Side-chain swaps in a minibinder against a Burkholderiales response regulator

The binder covered a largely helical surface of a response regulator from Burkholderiales, where nonpolar side chains lay beside an exposed loop and several charged residues. The binder itself was a 65-residue minibinder with two helices facing this surface. All complexes described here were computed models, and the outcomes drawn from them were predictions rather than measurements.

Target sequence, possibly a single domain of the protein: MSTPISPSEPALRVGVVEDDMASRDTFVAMIGAQPDLALAMVAASCTEALDLLPQAPMDVLLVDLGLPDGSGLDVIRAARVQWPDCGILVSTIFGDEDHVLRSIEAGAMGYLLKDVSAAELAQEIRSLHAGGSPISPMVARKILARAAASLLPA

Starting binder sequence: DHHDEIRRLIEPLEELLDEAEEVERMIKRQRKGIDKEEKREEYFDIQRGIFIILVALLELIKRNQ

This is the structural model for those sequences.
Amino acid sequence: MSTPISPSEPALRVGVVEDDMASRDTFVAMIGAQPDLALAMVAASCTEALDLLPQAPMDVLLVDLGLPDGSGLDVIRAARVQWPDCGILVSTIFGDEDHVLRSIEAGAMGYLLKDVSAAELAQEIRSLHAGGSPISPMVARKILARAAASLLPA
Amino acid sequence: DHHDEIRRLIEPLEELLDEAEEVERMIKRQRKGIDKEEKREEYFDIQRGIFIILVALLELIKRNQ
């Protein structure tokens, strides 16, 4: 039972910022089960994430936008300053175009709704690191429909 | 004219979304070996294209408001 990656390549360092305990435990367990992923940081709030960030070099940050004491956008912005090579993957319940645009403006390179399995999420983390930009298809089609509607007479 | 810019992006985005769905189906059908890994790389490239166009569309829609 060997891993699909070269033994000489280090695991991807993944940070998790998620306030919901069940979701947080699921993400931590998923990362721990993948030989090519390693947990770099776990935070349950905006304040905790901001405190931990300077000490946690990471390759991918999985971040929820709705945090109890602030916005995940602040965490994204801070991560972009601290770790410029870190890929930012949003995992959230918010599917509207304003949240998507604000996340991209803050530095997100991927945007997923919380409707994917742990196995699918692991693949999206790998995609983001490889230069991909995963986005939930429902969100993408909603934006497409809005753009098409903007061309119609009022 | 931002309407012309929006119009030029809609068809490519529709095509990429359709391609992404097709490639995802091929991956899930448990095809043999190397084909699956090559299709995953293709899927990543399509996702990147989708994201780039979405960013452009969102910014154009914002300007129109």
């Amino acid at each position: 039972m060997s891993t699909p990656i070269s033994p000489s390549e280090p695991a991807l360092r993944v940070g998790v910022v998620e306030d919901d305990m069940a979701s947080r435990d699921t993400f931590v367990a998923m990362i721990g089960a993948q030989p090519d992923l390693a947990l770099a940081m776990v935070a349950a709030s905006c304040t905790e994430a901001l405190d931990l960030l300077p000490q946690a070099p990471m390759d991918v940050l999985l971040v929820d936008l709705g945090l109890p004491d602030g916005s995940g956008l602040d965490v994204i912005r801070a991560a972009r300053v601290q770790w410029p090579d870190c890929g930012i993957l949003v995992s959230t319940i918010f599917g509207d175009e304003d949240h998507v645009l604000r996340s991209i403006e803050a530095g997100a390179m991927g945007y997923l709704l919380k409707d994917v399995s742990a196995a699918e999420l692991a693949q999206e983390i790998r995609s983001l690191h490889a230069g991909g930009s995963p986005i939930s298809p429902m969100v993408a089609r909603k934006i497409l429909a809005r753009a098409a509607a903007s061309l119609l007479p009022a | 004219d931002h309407h012309d810019e929006i119009r030029r992006l809609i068809e490519p985005l529709e095509e990429l979304l359709d391609e992404a769905e097709e490639v995802e189906r091929m991956i899930k059908r448990q095809r043999k070996g190397i084909d699956k890994e090559e299709k995953r790389e293709e899927y990543f490239d399509i996702q990147r294209g989708i994201f780039i166009i979405l960013v452009a569309l969102l910014e154009l829609i914002k300007r129109n408001q």

Each variant was made from, and compared with, the best design so far, called the reference. The starting binder was the first reference. Target residues are labelled as such, and all others belong to the binder.

Variant 1 combined R7L in the first helix with L58P in the second. R7 had touched target L151, while L58 had nestled among target E97, V100, L101 and I143. Predicted binding was greatly reduced. L7 still touched target L151, but P58 reached only target L101 and E105, and the nearby I61 and K62 also lost contacts. Proline lacks the backbone hydrogen needed for helical bonding, so a distorted helix and a vacated pocket were likely causes, although the swaps were not tested separately.

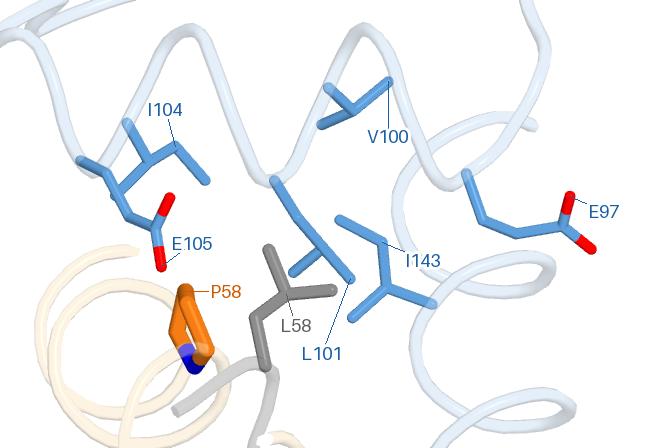
L58P beside target V100, L101, E105 and I143, with the old side chain in gray, the new one in orange and target residues in blue. Dashes in these pictures mark polar contacts in a single prediction; a bond that most other predictions lack is treated as absent in the text.

Variant 2 carried I10V, R40Y and V55T. In the first helix, I10 had rested against target L144 and A148; in the second, R40 had met target Q123 and V55 target I104. Predicted binding was essentially unchanged, and the reference was kept. Each new residue retained the old partners, V10 added target A147, and I61 lost its contact with target R146. Valine and threonine branch like the residues they replaced, which may have preserved the fit.

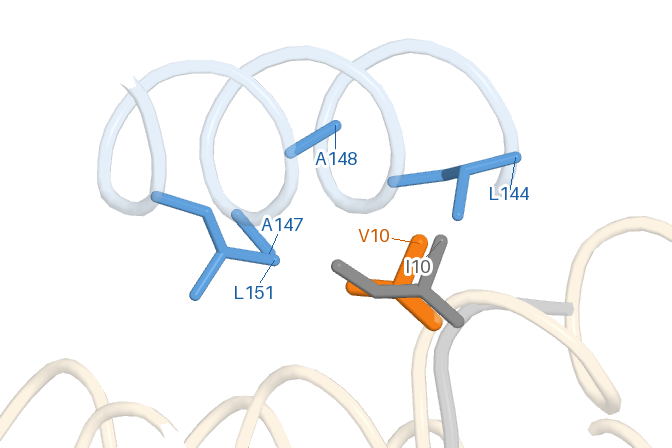
I10V with target L144, A147, A148 and L151.

Variant 3 introduced D4E in the first helix and Q30E in a loop, where neither original residue had made steady contact with the target. The predicted effect was neutral, and the swaps were not adopted. Neither glutamate engaged the target, consistent with positions outside the interface.

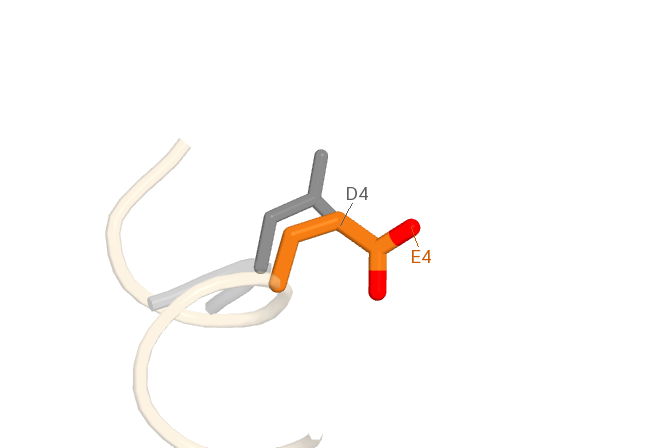
D4E, with no target residue near enough to be drawn.

Variant 4 altered the second helix through F44H, F51T and L57G. F44 had lain against target S127, F51 against target I104, M109 and S133, and L57 against target A147. It was far inferior by the score. The binder could not be placed reliably, so its new contacts were unknown. The loss of nonpolar bulk and the flexibility of glycine within a helix could both have contributed.

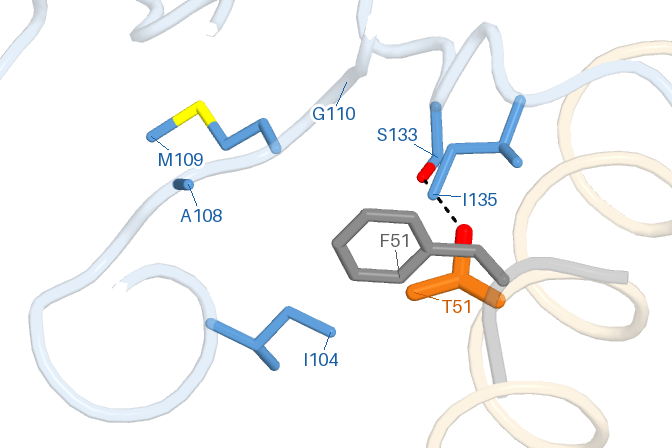
F51T with target I104, M109, S133 and I135.

Variant 5 paired E21F with Q47I. E21, in the first helix, had formed a salt bridge with target R141; Q47, in the second, had hydrogen-bonded to target E124 and S127 and touched target P134. Predicted affinity decreased sharply, and the model gave no trustworthy arrangement of the complex. Neither nonpolar replacement could supply the original polar bonds, which suggested that at least one of these sites depended on them.

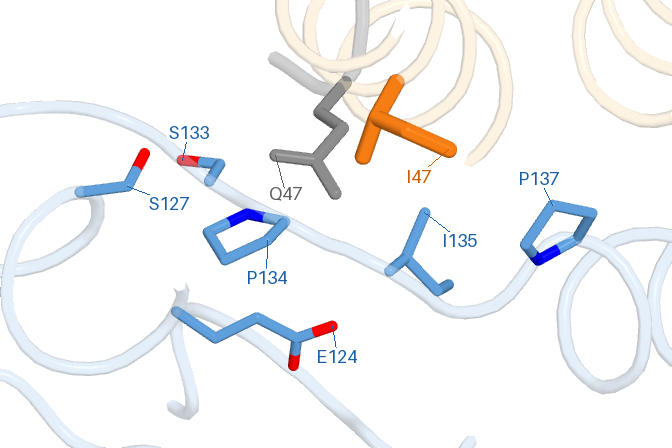
Q47I near target E124, S127, S133 and P134.

Variant 6 comprised H3F, I10V and L58I. H3 had hydrogen-bonded to the backbone of target S150 and touched target L151, I10 had met target L144 and A148, and L58 had occupied the pocket around target V100 and L101. The predicted effect was negative. F3 kept the packing but lost the hydrogen bond, and V10 again added target A147. I58 retained all of leucine's partners, while K62 switched its salt bridge from target E105 to target D98. The missing bond or the different shape of isoleucine might have been responsible, but the contacts did not settle which.

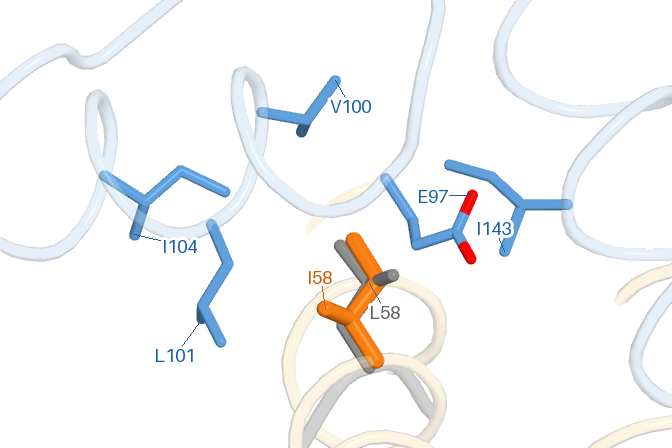
L58I among target E97, V100, L101 and I143.

Variant 7 joined I10V to F44R. I10 had contacted target L144 and A148, and the ring of F44 only target S127. Predicted binding was improved, and this variant became the reference. V10 added target A147, R44 extended across target S127, A130 and G132, and Q47 gained a hydrogen bond to the backbone of target S133. A long, flexible side chain with a charged tip may have suited the edge of this loop better than a rigid ring. Earlier variants containing I10V had brought no gain, which hinted at a role for arginine, but neither swap was isolated.

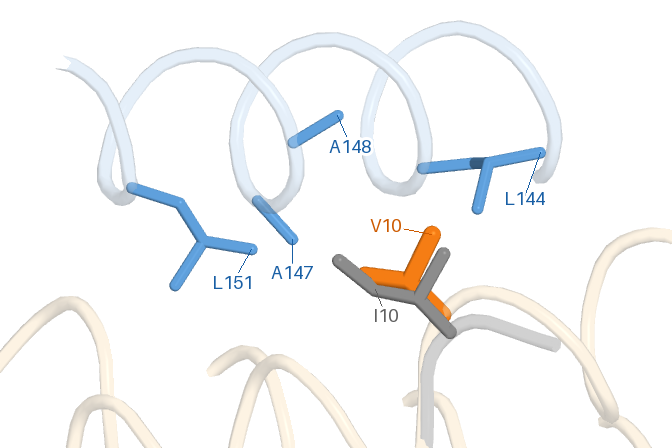
I10V alongside target L144, A147, A148 and L151.

Variant 8 made the single swap F51V. In the reference, this phenylalanine had spanned target I104, M109, S133 and I135. Predicted affinity decreased greatly. V51 reached only target S133, and contacts along the first helix also shifted. Valine was apparently too short to fill this nonpolar recess, so hydrophobic character without sufficient size did not seem to be enough.

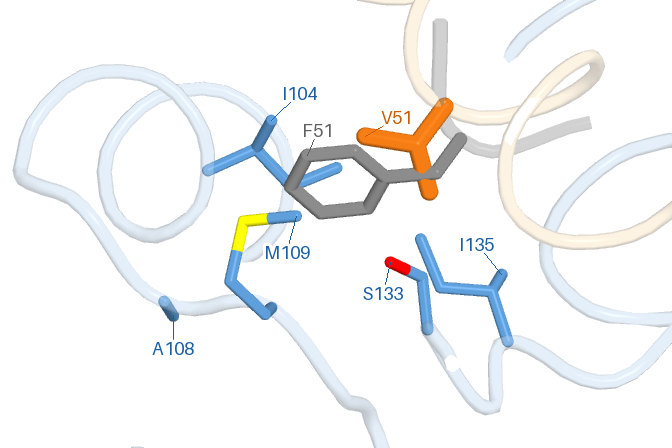
F51V facing target I104, M109, S133 and I135.

Variant 9 contained only L54V, one helical turn beyond F51, where leucine had touched target I135, A140 and I143. It was superior by the score and became the reference, which now carried I10V, F44R and L54V. V54 kept target I135 and A140 but no longer reached target I143. The smaller side chain may have eased crowding, although the contacts alone did not explain the gain.

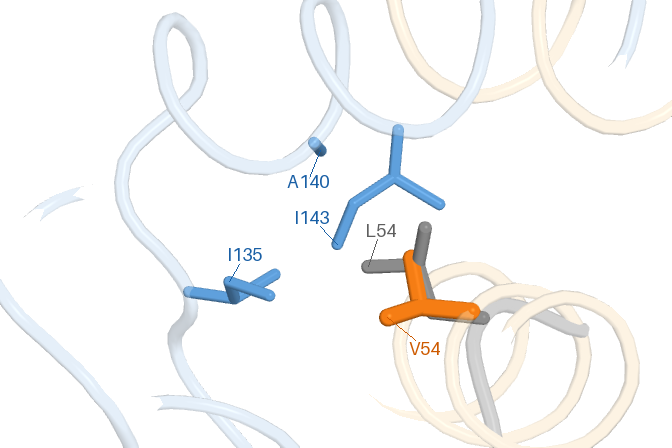
L54V with target I135, A140 and I143.

Variant 10 combined D18Q and I61V. D18, in the first helix, had formed a salt bridge with target R141, and I61, late in the second, had leaned on target R146 and A147. Predicted binding was reduced. Q18 only grazed target R141, V61 retained just target A147, and Q47 lost its bond to the backbone of target S133. Weaker charge pairing and thinner packing were both plausible reasons.

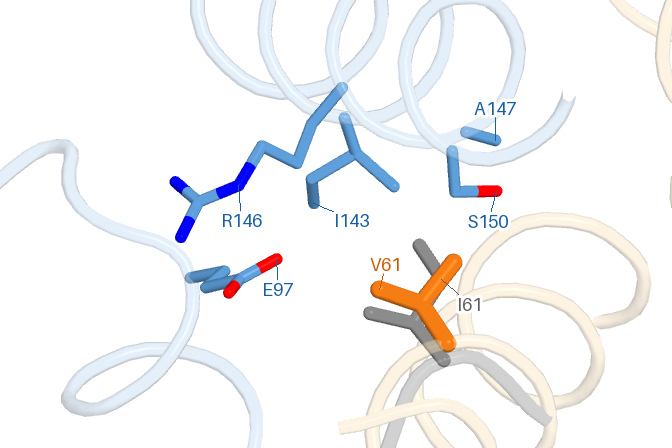
I61V near target I143, R146, A147 and S150.

Variant 11 introduced A56L at a second-helix position that had no persistent target contact. Predicted binding was about unchanged, and the reference stood. Leucine found no partner either, presumably because its added bulk pointed away from the target.

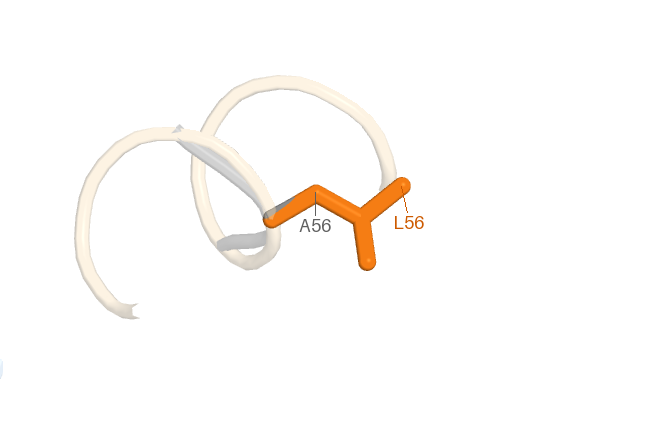
A56L, with no target residue within drawing range.

Variant 12 changed the amino-terminal end through D1S, I6V and R7A. D1 had lacked a steady partner, I6 had touched target A147 and L151, and R7 had touched target L151. It was comparable by the score and was not retained. V6 and A7 preserved those contacts, suggesting that smaller side chains sufficed here. I61 lost target A147 and Q47 lost its bond to the backbone of target S133, without evident net cost.

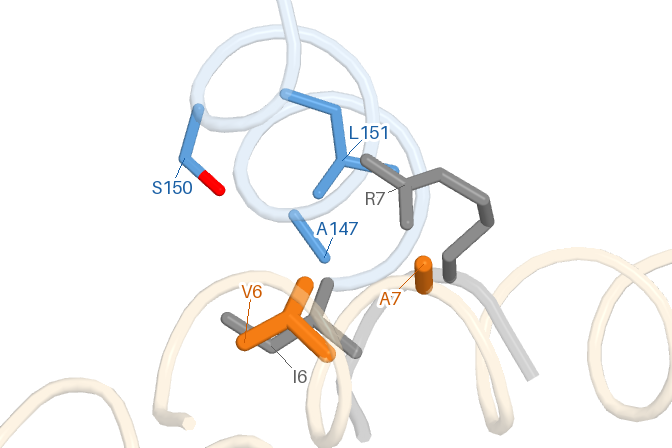
I6V and R7A beside target A147, S150 and L151.

Variant 13 carried I6R, R40Q and R48Q. I6 had lain against target A147 and L151, and R40 had hydrogen-bonded to target Q123 in this reference. R48, in the second helix, had covered target G131 and G132 while bonding to the backbone of the former. Predicted affinity decreased. R6 traded its contact with target A147 for a hydrogen bond to target S150, Q40 scarcely reached target Q123, and Q48 kept the backbone bond but lost the packing. Each site gave something up, and any of these losses could have mattered.

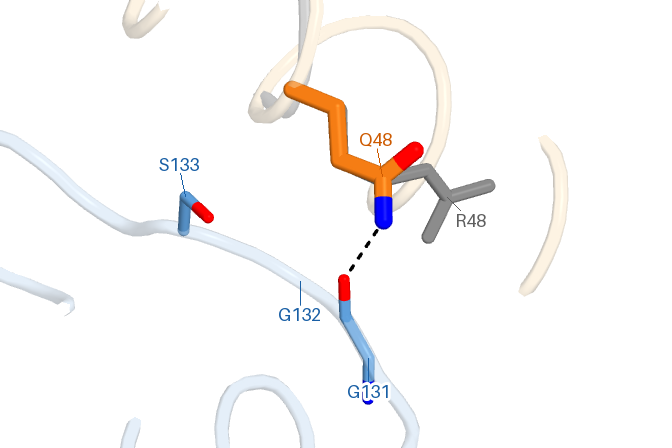
R48Q at target G131, G132 and S133.

Variant 14 applied I6V alone to the isoleucine that had contacted target A147 and L151. The predicted effect was neutral, so isoleucine remained. V6 kept both partners, H3 gained a hydrogen bond to the backbone of target L151, and I61 lost target A147. As in variant 12, the extra carbon of isoleucine appeared dispensable.

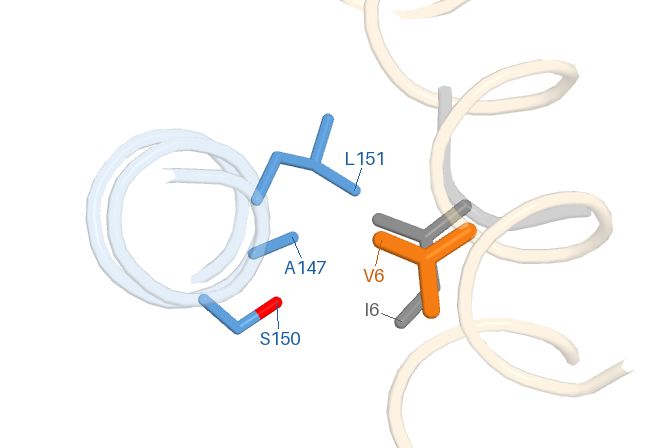
I6V with target A147, S150 and L151.

Variant 15 paired R48A with L57P. R48 had bonded to and lain along the target loop at G131 and G132, and L57 had met target A147. The predicted effect was strongly negative, and the position of the binder could not be established. Alanine could not reproduce the side-chain bond to the loop, and proline probably disturbed the second helix, but their shares could not be separated.

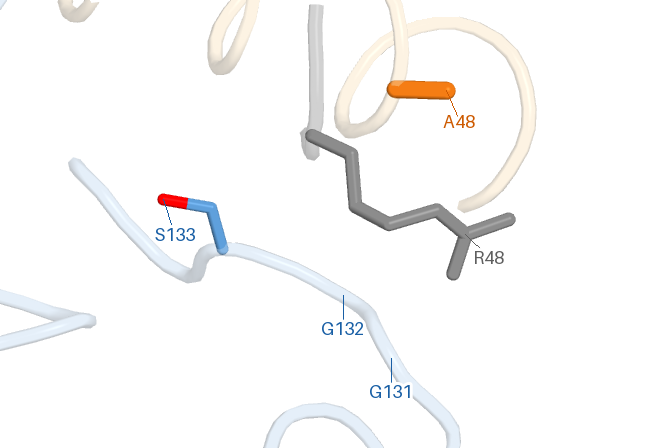
R48A next to target G131, G132 and S133.

Variant 16 comprised K28A and E37S. K28, in the first helix, had formed a salt bridge with target E120, whereas E37, in the second, had no regular partner. Predicted binding was essentially unchanged, and neither swap was carried forward. The salt bridge disappeared, as did the contacts of Q47 with target S133, while I50 gained target I135 and V54 gained target I143. Either the bridge contributed little or the new packing offset its loss.

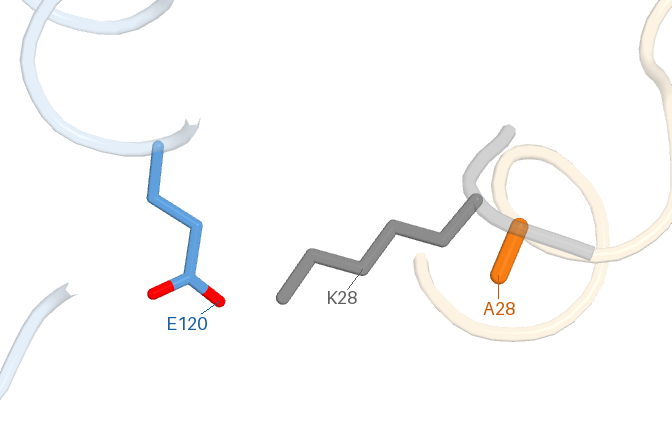
K28A with target E120.

Variant 17 introduced E14D, E37K and Q47H. E14, in the first helix, had touched target L144, and E37 had made no steady contact. Q47 had hydrogen-bonded to target E124, S127 and the backbone of target S133. It was far inferior by the score. H47 touched target S133 but made none of those bonds, and K28 lost its salt bridge. D14 kept target L144 and gained a salt bridge with target R141, while K37 stayed unengaged. Loss of the glutamine network was a likely explanation, consistent with variant 5, although position 47 was never changed alone.

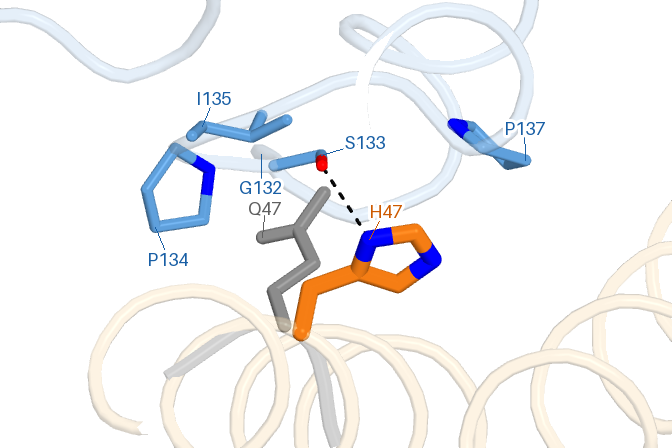
Q47H near target G132, S133, P134 and I135, with the old binder laid onto the new pose.

Variant 18 combined E21K, I50V and L58E. E21 had paired with target R141, I50 had only brushed target A140, and L58 had sat among target E97, V100, L101 and I143. Predicted affinity decreased steeply, and no dependable placement of the binder emerged. In the earlier arrangement, lysine would have faced a positive arginine, and glutamate would have entered a mostly nonpolar pocket with an acidic rim. Either mismatch could have destabilized the complex.

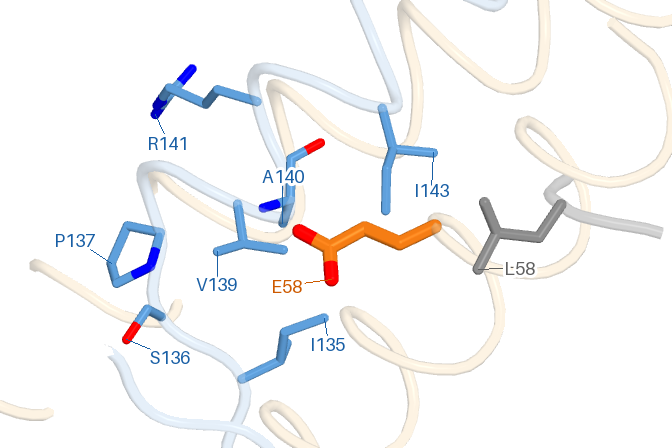
L58E with target I135, A140, R141 and I143, shown with the variant laid onto the earlier design's pose.

Variant 19 carried Y43R, V55T and I61L, all in the second helix. Y43 had hydrogen-bonded to target E124, V55 had touched target I104, and I61 had rested on target R146 and A147. Predicted binding was improved, and all three swaps entered the reference. R43 formed a salt bridge with target E124, while T55 and L61 kept their predecessors' partners. Target E120 lost its bridge to K28 but also its proximity to the like-charged E24. Better charge matching and the greater helix preference of leucine may have helped, though no single swap could be credited.

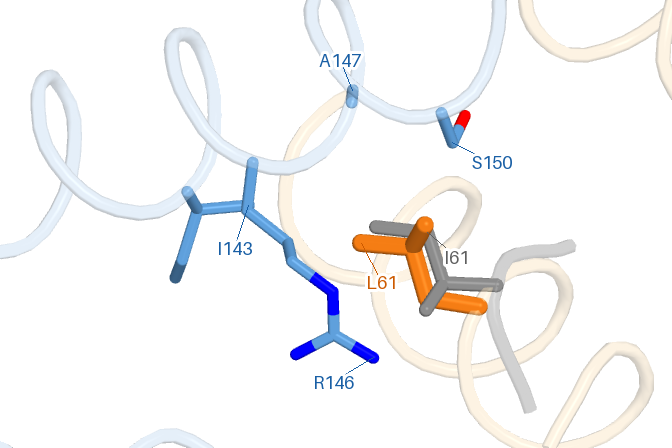
I61L beside target I143, R146, A147 and S150.

Variant 19 was the best design overall and was far superior to the starting binder by the score. It carried I10V, Y43R, F44R, L54V, V55T and I61L, and its interface was modelled with confidence.

Final binder sequence: DHHDEIRRLVEPLEELLDEAEEVERMIKRQRKGIDKEEKREERRDIQRGIFIIVTALLELLKRNQ

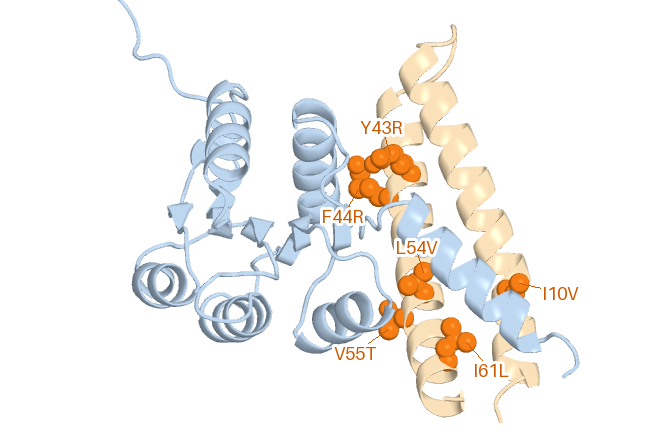
The final complex, with the target in pale blue, the binder in pale orange and the side chains that differ from the start as orange spheres.

Taken together, the predictions favored a nonpolar core on the second helix, sized to each site. The clearest evidence came from single swaps: position 51 preferred phenylalanine to valine against target I104, M109 and I135, whereas position 54 preferred valine to leucine against target I135 and A140. Leucines at 57, 58 and 61 completed this face. On the first helix, I6, V10, L13 and L17 covered the target helix from A140 to L151, with valine also tolerated at position 6.

Around that core, on the less direct evidence of combined swaps, the predictions favored matched polar groups. These were acidic residues at 18 and 21 facing target R141, arginine at 43 facing target E124, glutamine at 47 bonding to target E124 and S127, and arginines at 44 and 48 along the target loop near G132. Swaps at positions without target contact made little difference. The predictions argued against placing proline or glycine in the second helix, shrinking position 51, putting a charge at 58, or removing the polar partners of target R141, E124 and S127.